The target was a DAC domain-containing protein from Halobacteria.

Target sequence: MPTPASLDIDYQSHERVKKLIDILKFCLEDISLAFESWDEPYVTGPGLYFAIVSGHTVRNHADPMGANRWPVSTSRDVLDDVDSFYEATTEVARERDGAVVISVDGIVQEQMVRFHDYSSDPNQSTESRIQYADWMGSRHMSAADTSARPDAVTTMTLSAETGRVTVFDDGEYSTTPRDELYQAWQ

Starting binder sequence: MYEEFEKLWKELDEEERKVFFRIFNRKVEYLKRKFPDLSPEERIRKALAHAVRLFKFLRRLKQ

Backbone model:
């Protein structure tokens, strides 16, 4: 029988999931570029943590992040109105903490969360396949760890400290510092 | 920045211009609310830059 890893590859090849990933990445990159004060001392910029998951709930793997919720007055359907989603994302990036959980059909969970360590999950086979780097803070490490879960399609972060955008897939990452983003978007 | 806007605008049909204008206005209102100290000129520049980038992205998604 095919394994959960085979199912995860199928989700990422699905055209709808591919569009979802593209939209999320665009939002992170554009928000990073639109904030022009990264070099100012004592300034914290916009920060985001997205997790795309295949299940209906993450309650067994995450705790509510206090009162941090996706804005109720904006669209929770990423694919339906990208502009409205972008606007909500900019608000969350500046005013909320925690991971934004999004289902593979593009629906944002209202309650933002803090994921448990995957190494604490009794079903995890090894911790050594998760790549950590010395520039990573707690948000990055959580995103890397969570991306290795069988029910996680991908995770992504925008660093509130530097504007770096990172995409995590099965414990591996691809990262772009803000100055490289700026050059690529020219 | 106005150069990229002018190039894009010439390519847009009537319905596309409505979509672009909606994106632009939404960003203008956001900037007025969250960054009231921006000069009108900086607000327009930022809103145009955003609208150009988002509209181009949306066109790519349709393909």
């Amino acid at each position: 029988m095919p394994t959960p890893a085979s199912l995860d590859i199928d989700y990422q090849s699905h055209e709808r999931v591919k569009k979802l990933i593209d939209i999320l990445k665009f939002c992170l990159e554009d928000i990073s570029l639109a904030f022009e004060s990264w070099d100012e001392p004592y300034v914290t910029g916009p920060g985001l943590y997205f997790a795309i998951v295949s299940g209906h709930t993450v309650r067994n793997h995450a705790d509510p992040m206090g009162a941090n919720r996706w804005p109720v007055s904006t669209s929770r359907d990423v694919l339906d109105d990208v502009d409205s989603f972008y606007e909500a994302t900019t608000e969350v990036a500046r005013e909320r903490d925690g991971a934004v959980v999004i289902s593979v059909d593009g629906i944002v969970q209202e309650q933002m969360v803090r994921f448990h360590d995957y190494s604490s999950d009794p079903n995890q086979s090894t911790e050594s396949r998760i790549q950590y780097a010395d520039w990573m803070g707690s948000r990055h490490m959580s995103a890397a760890d969570t991306s290795a879960r069988p029910d996680a399609v991908t995770t992504m972060t925008l660093s509130a400290e530097t504007g770096r955008v990172t995409v995590f897939d099965d414990g591996e990452y691809s990262t772009t510092p803000r100055d490289e983003l700026y050059q690529a978007w020219q | 920045m106005y150069e990229e806007f002018e190039k894009l605008w010439k390519e847009l049909d009537e319905e596309e211009r409505k979509v672009f204008f909606r994106i632009f206005n939404r960003k203008v209102e956001y900037l007025k609310r969250k960054f009231p100290d921006l000069s009108p000129e900086e607000r327009i520049r930022k809103a145009l830059a955003h609208a150009v980038r988002l509209f181009k992205f949306l066109r790519r998604l349709k393909q």

All structures and binding outcomes described here were computed by models, not measured, and should not be taken as experimental findings.

The first step took the starting design as the parent sequence and introduced Glu4Gln in helix 1 of the binder. Glu4 had made no lasting contact with the target. The substituted design is predicted to bind more tightly, and it became the new parent sequence. Gln4 now lay against the target's Gln186, while binder Arg26 lost its packing against target Glu87. A likely reason is that a neutral amide suits a neutral glutamine neighbor better than a carboxylate does.

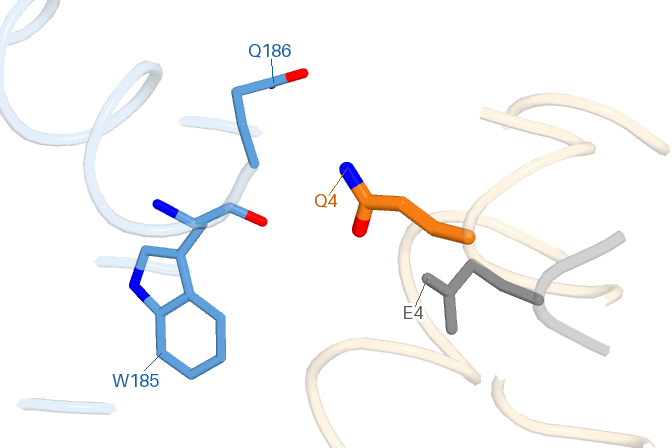
Close-up of Glu4Gln with target residues Trp185 and Gln186; old side chain gray, new one orange, target residues blue. The close-ups each come from a single predicted structure, whose polar contacts are dashed; only those that persist from model to model count as bonds in the text.

The second step tested Arg33Lys in helix 2 of the binder. Arg33 had made only marginal contact with the target's Glu87. The prediction was essentially unchanged, and the parent sequence was kept. Lys33 had no lasting contact with the target. Both side chains are positively charged, and so little contact was at stake that a neutral result is unsurprising.

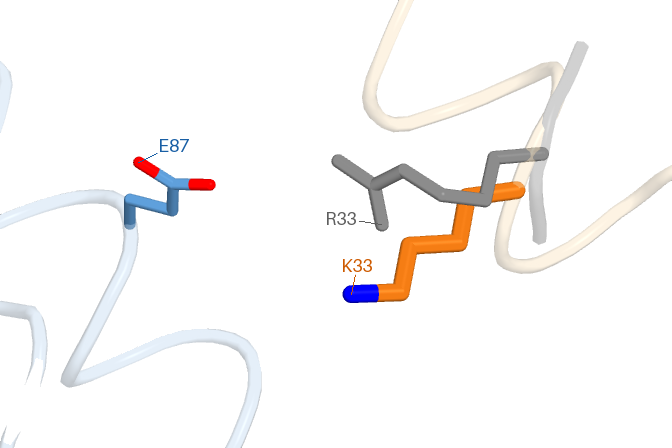
Close-up of Arg33Lys with target residue Glu87.

Next came Phe57Ile in helix 3 of the binder. Phe57 had been in contact with Asp22, Ile23 and Phe26 of the target. This substitution came out far behind in the prediction, so the parent sequence stood. Ile57 kept only the contact with Phe26, and the whole binder settled in a shifted pose. Binder Lys27 gained a salt bridge with target Asp30 and a hydrogen bond to target Tyr86, and Gln4 exchanged its packing against Gln186 for a hydrogen bond to that residue's backbone. The salt bridges from binder Arg45 to target Glu36 and from binder Arg53 to target Asp30 were lost. The smaller, non-aromatic side chain probably filled this greasy site less well.

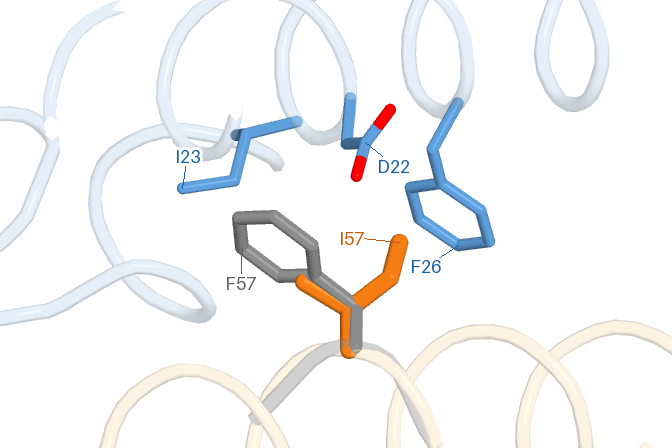
Close-up of Phe57Ile, with the old binder laid onto the new pose and target residues Asp22, Ile23 and Phe26.

The fourth step placed a larger aromatic residue in helix 3 of the binder through Leu54Tyr. Leu54 had rested against the target's Phe26 and Asp83. No real difference in binding was predicted, and the parent sequence was retained. Tyr54 kept both contacts, added Val82 of the target, and formed a hydrogen bond to Asp83; binder Lys27 also gained one to target Tyr86. Against this, three binder residues each lost a contact: Arg53 with target Phe26, Leu58 with Val82, and Leu61 with Ile23. The gains and losses may simply have offset each other.

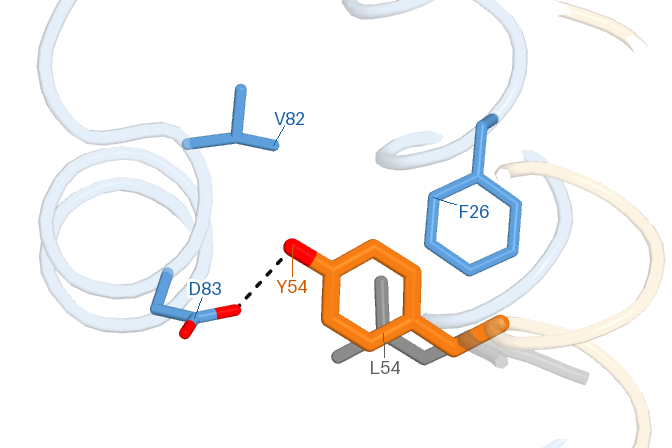
Close-up of Leu54Tyr with target residues Phe26, Val82 and Asp83.

The same position was then changed by Leu54Met, again starting from the leucine that touched target Phe26 and Asp83. This version came out ahead in the prediction and replaced the parent sequence. Met54 stayed against Phe26 but exchanged Asp83 for the target's Tyr86. Elsewhere in the binder, Lys27 gained a hydrogen bond to Tyr86, and Phe35 came to rest on target Arg94. Methionine is nonpolar and flexible, which may have let it settle between the two aromatic rings.

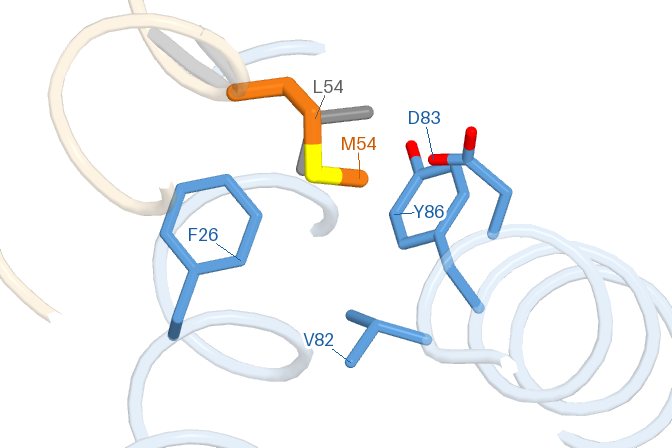
Close-up of Leu54Met with target residues Phe26, Val82, Asp83 and Tyr86.

In helix 2 of the binder, Tyr30Phe removed a hydroxyl group. Tyr30 had been only loosely in contact with the target's Glu87 and Thr90. Predicted binding held about level, and the parent sequence was not replaced. Phe30 lay more firmly against Glu87. That added contact brought no visible benefit, perhaps because a purely nonpolar ring gains little beside a charged carboxylate.

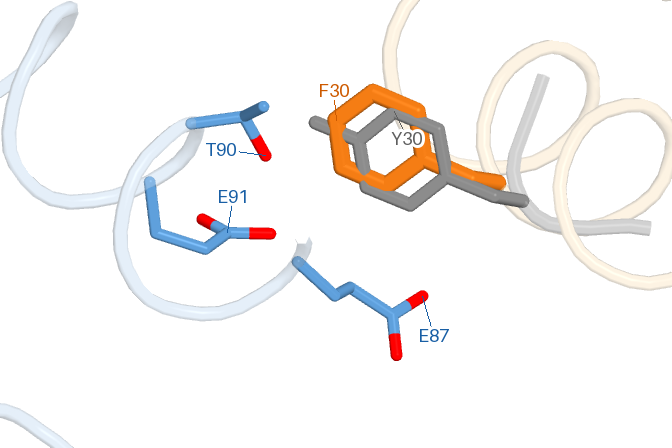
Close-up of Tyr30Phe with target residues Glu87, Thr90 and Glu91.

Arg53Trp followed, in helix 3 of the binder. Arg53 had packed against Phe26, Leu33 and Trp185 of the target and formed a salt bridge with Asp30. The tryptophan variant is predicted to bind far more weakly, and the parent sequence was kept. Trp53 touched only Trp185. New contacts appeared elsewhere, from binder Ile23 to target Asp83, from Arg26 to Glu87, and from His50 to Asp83 by a hydrogen bond, but they evidently did not compensate. Tryptophan carries no charge with which to pair with Asp30, which probably accounts for part of the loss.

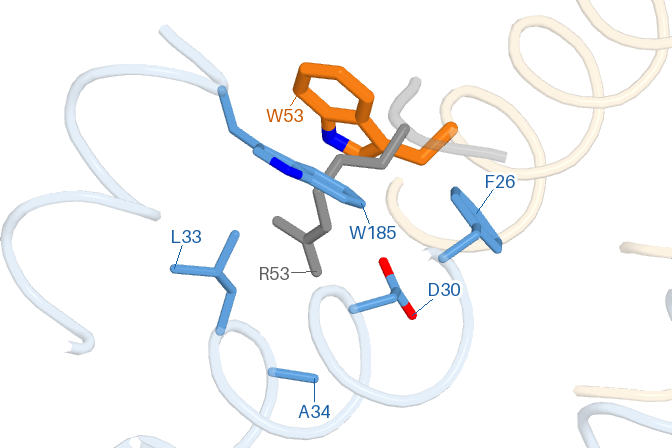
Close-up of Arg53Trp with target residues Phe26, Asp30, Leu33, Ala34 and Trp185.

The next step returned to position 57 in helix 3 with Phe57Arg. In the parent sequence, Phe57 still touched the target's Asp22, Ile23 and Phe26. The result was a large predicted loss of binding, and the substitution was not carried forward. The model gave no reliable placement for the complex, so no new contacts can be described. A charged side chain is likely to be a poor replacement for an aromatic one beside Ile23 and Phe26, even with Asp22 close by.

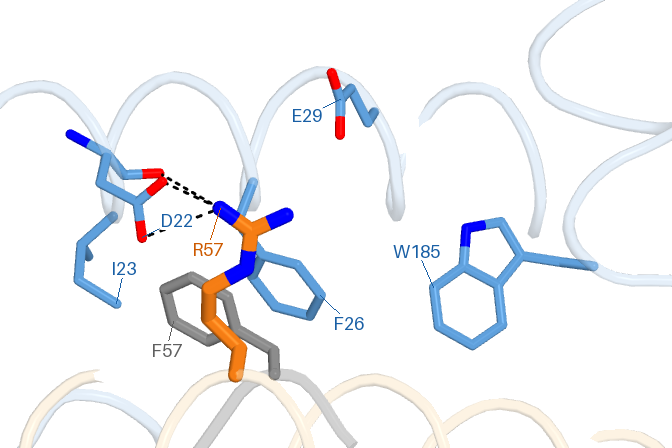
Close-up of Phe57Arg with target residues Asp22, Ile23, Phe26, Glu29 and Trp185.

His50Gln altered a position in the middle of the interface, in helix 3 of the binder. His50 had formed a hydrogen bond to the target's Asp30 and packed against Tyr86. The two versions were predicted to bind about equally well, and the parent sequence remained in place. Gln50 lost both contacts and lay against target Ala34 instead. Binder Lys27 exchanged its hydrogen bond to Tyr86 for a salt bridge with target Asp83, which Met54 also came to touch. These new contacts may have made up for those lost.

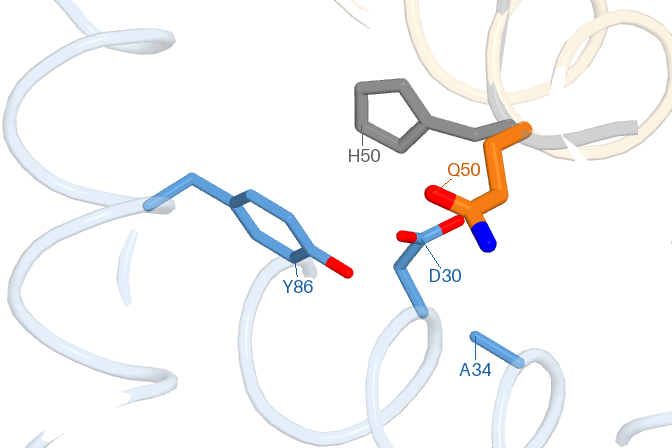
Close-up of His50Gln with target residues Asp30, Ala34 and Tyr86.

Phe35Tyr added a hydroxyl group in the loop between helices 2 and 3 of the binder. Phe35 had rested on the target's Arg94. Predicted binding barely moved, and the parent sequence carried over. Tyr35 made only a faint contact with Arg94. Losing most of this single contact had no appreciable cost, so it probably contributed little.

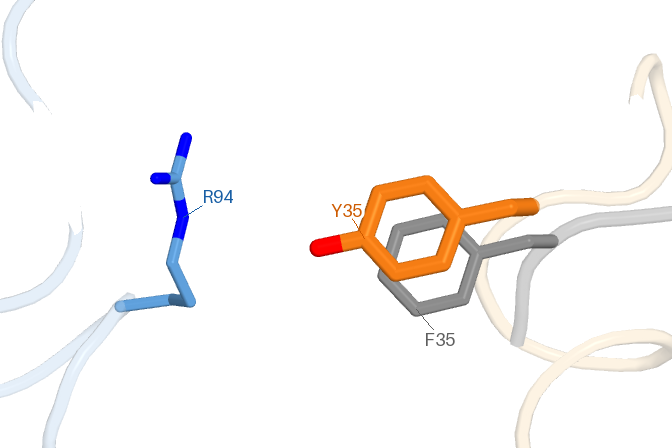
Close-up of Phe35Tyr with target residue Arg94.

The following step, Gln4Glu, restored the original residue in helix 1, now alongside Met54. Gln4 had been packed against the target's Gln186. This reversal made no clear difference to the prediction, and Gln4 stayed in the parent sequence. Glu4 had no lasting contact with the target, and binder Phe35 also moved away from target Arg94. The advantage seen for glutamine in the first step was therefore not mirrored here, and the contacts do not show why.

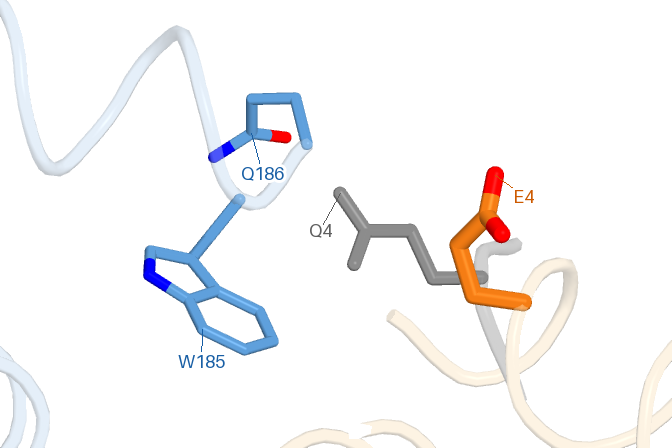
Close-up of Gln4Glu with target residues Trp185 and Gln186.

Lys27His was made in helix 2 of the binder, where Lys27 had formed a hydrogen bond to the target's Tyr86. The histidine version is predicted to bind more tightly and became the parent sequence. His27 itself had only slight contact with Tyr86. Other binder residues rearranged: Arg26 gained a hydrogen bond to target Ser84 but lost its salt bridge with Asp83, Lys46 gained a hydrogen bond to the backbone of Ala34, and Met54 reached Val82. The improvement may stem from these indirect changes, since the contacts of residue 27 do not explain it.

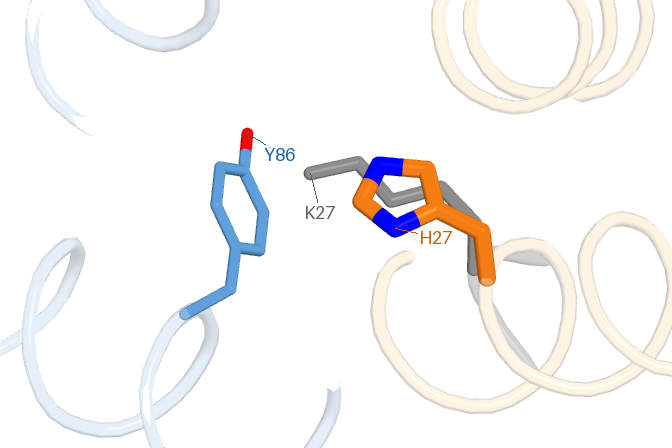
Close-up of Lys27His with target residue Tyr86.

His50Tyr then revisited the middle of helix 3, where His50 still formed a hydrogen bond to the target's Asp30 and packed against Tyr86. It fell far behind in the prediction, and the parent sequence was kept. Tyr50 stayed against Tyr86 but formed its hydrogen bond to target Asp83. Binder Arg26 and Lys34 switched salt-bridge partners, from Glu87 to Asp83 and from Glu91 to Glu95, although Arg26 still packed against Glu87. Gln4 lost its contact with Gln186. Loss of the bond to Asp30 cannot be the whole explanation, because glutamine lost it too at no predicted cost; the greater bulk of tyrosine is a more plausible cause.

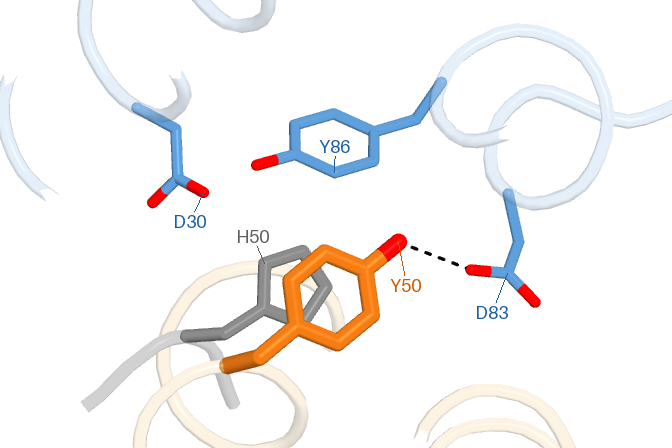
Close-up of His50Tyr with target residues Asp30, Asp83 and Tyr86.

Met1Val changed the first residue of the binder, in a loop that made no lasting contact with the target. Predicted binding was much the same as before, and the parent sequence was unchanged. Val1 made no lasting contact either, which fits the absence of an effect.

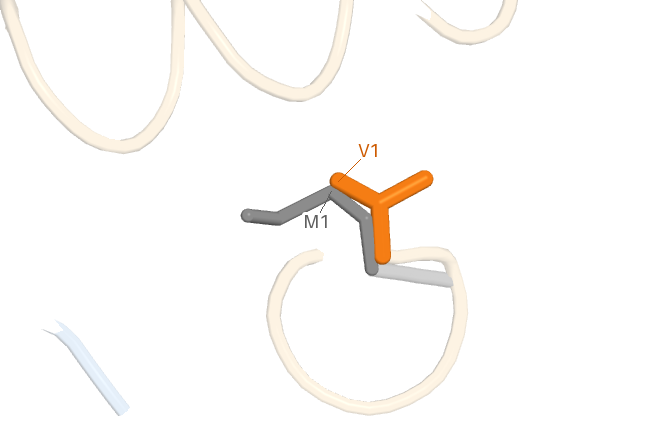
Close-up of Met1Val; no target residue is close enough to be drawn.

Phe57Tyr was the gentlest change made at position 57, adding one hydroxyl group to the ring that touched the target's Asp22, Ile23 and Phe26. Even so, it is predicted to bind far more weakly, and the parent sequence was retained. Tyr57 kept all three contacts and added a hydrogen bond to the backbone of Ile23. The contacts therefore do not account for the loss; a polar group in a largely nonpolar site is one possible reason.

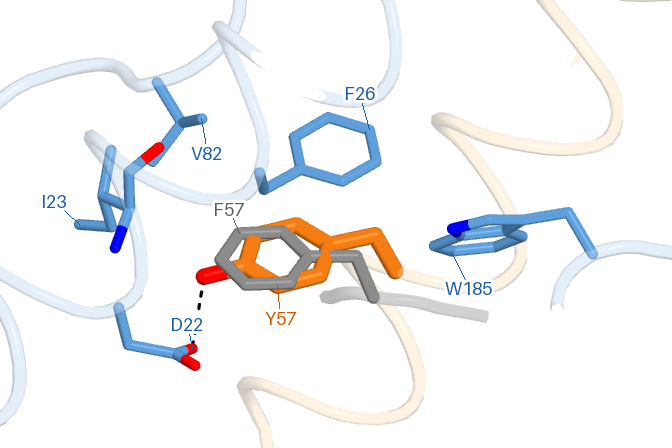
Close-up of Phe57Tyr with target residues Asp22, Ile23, Phe26, Val82 and Trp185.

Asp37Gly removed a charged side chain from the loop between helices 2 and 3 of the binder, away from any lasting contact with the target. The prediction showed no meaningful change, so the parent sequence stood. Gly37 also made no lasting contact, consistent with a position outside the interface.

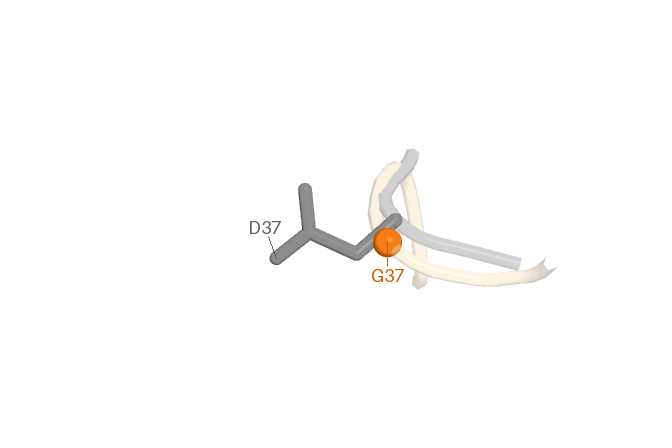
Close-up of Asp37Gly; no target residue is close enough to be drawn.

The best design overall was thus the parent sequence carrying Glu4Gln, Leu54Met and Lys27His, which is predicted to bind far more tightly than the starting design.

Final binder sequence: MYEQFEKLWKELDEEERKVFFRIFNRHVEYLKRKFPDLSPEERIRKALAHAVRMFKFLRRLKQ

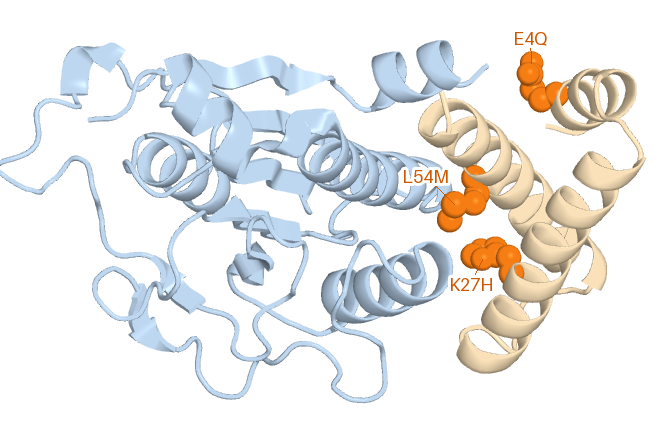
The whole final complex, target pale blue and binder pale orange, with side chains that differ from the start as orange spheres.

Taken together, the predictions favor a binder whose third helix presents a nonpolar face to the target, flanked by positive charges. Position 57 calls for phenylalanine against Asp22, Ile23 and Phe26: isoleucine, arginine and tyrosine all carried a large predicted cost. At position 54, methionine was favored over leucine, while tyrosine merely matched leucine. Arginine suited position 53, where it could pair with Asp30 and also lie against Phe26, Leu33 and Trp185; tryptophan did not replace it. Position 50 accepted histidine or glutamine but not the bulkier tyrosine.

Around this core, the target's many acidic residues appear to favor positively charged partners. In the final model, binder Arg26, Lys34, Arg45 and Lys46 formed salt bridges with them, and Leu58 and Leu61 extended the nonpolar contact, though none of these six positions was varied. Binder Glu42, close to the target's Glu36, is a like-charge pairing that might be worth relieving, but it too was untested. More positive charge was not always better, since histidine was favored over lysine at position 27. Glutamine at position 4 helped in one background and made no clear difference in another, so that preference remains tentative. The things to avoid are polar or poorly filling replacements for Phe57, loss of the charge at Arg53, and excess bulk at His50.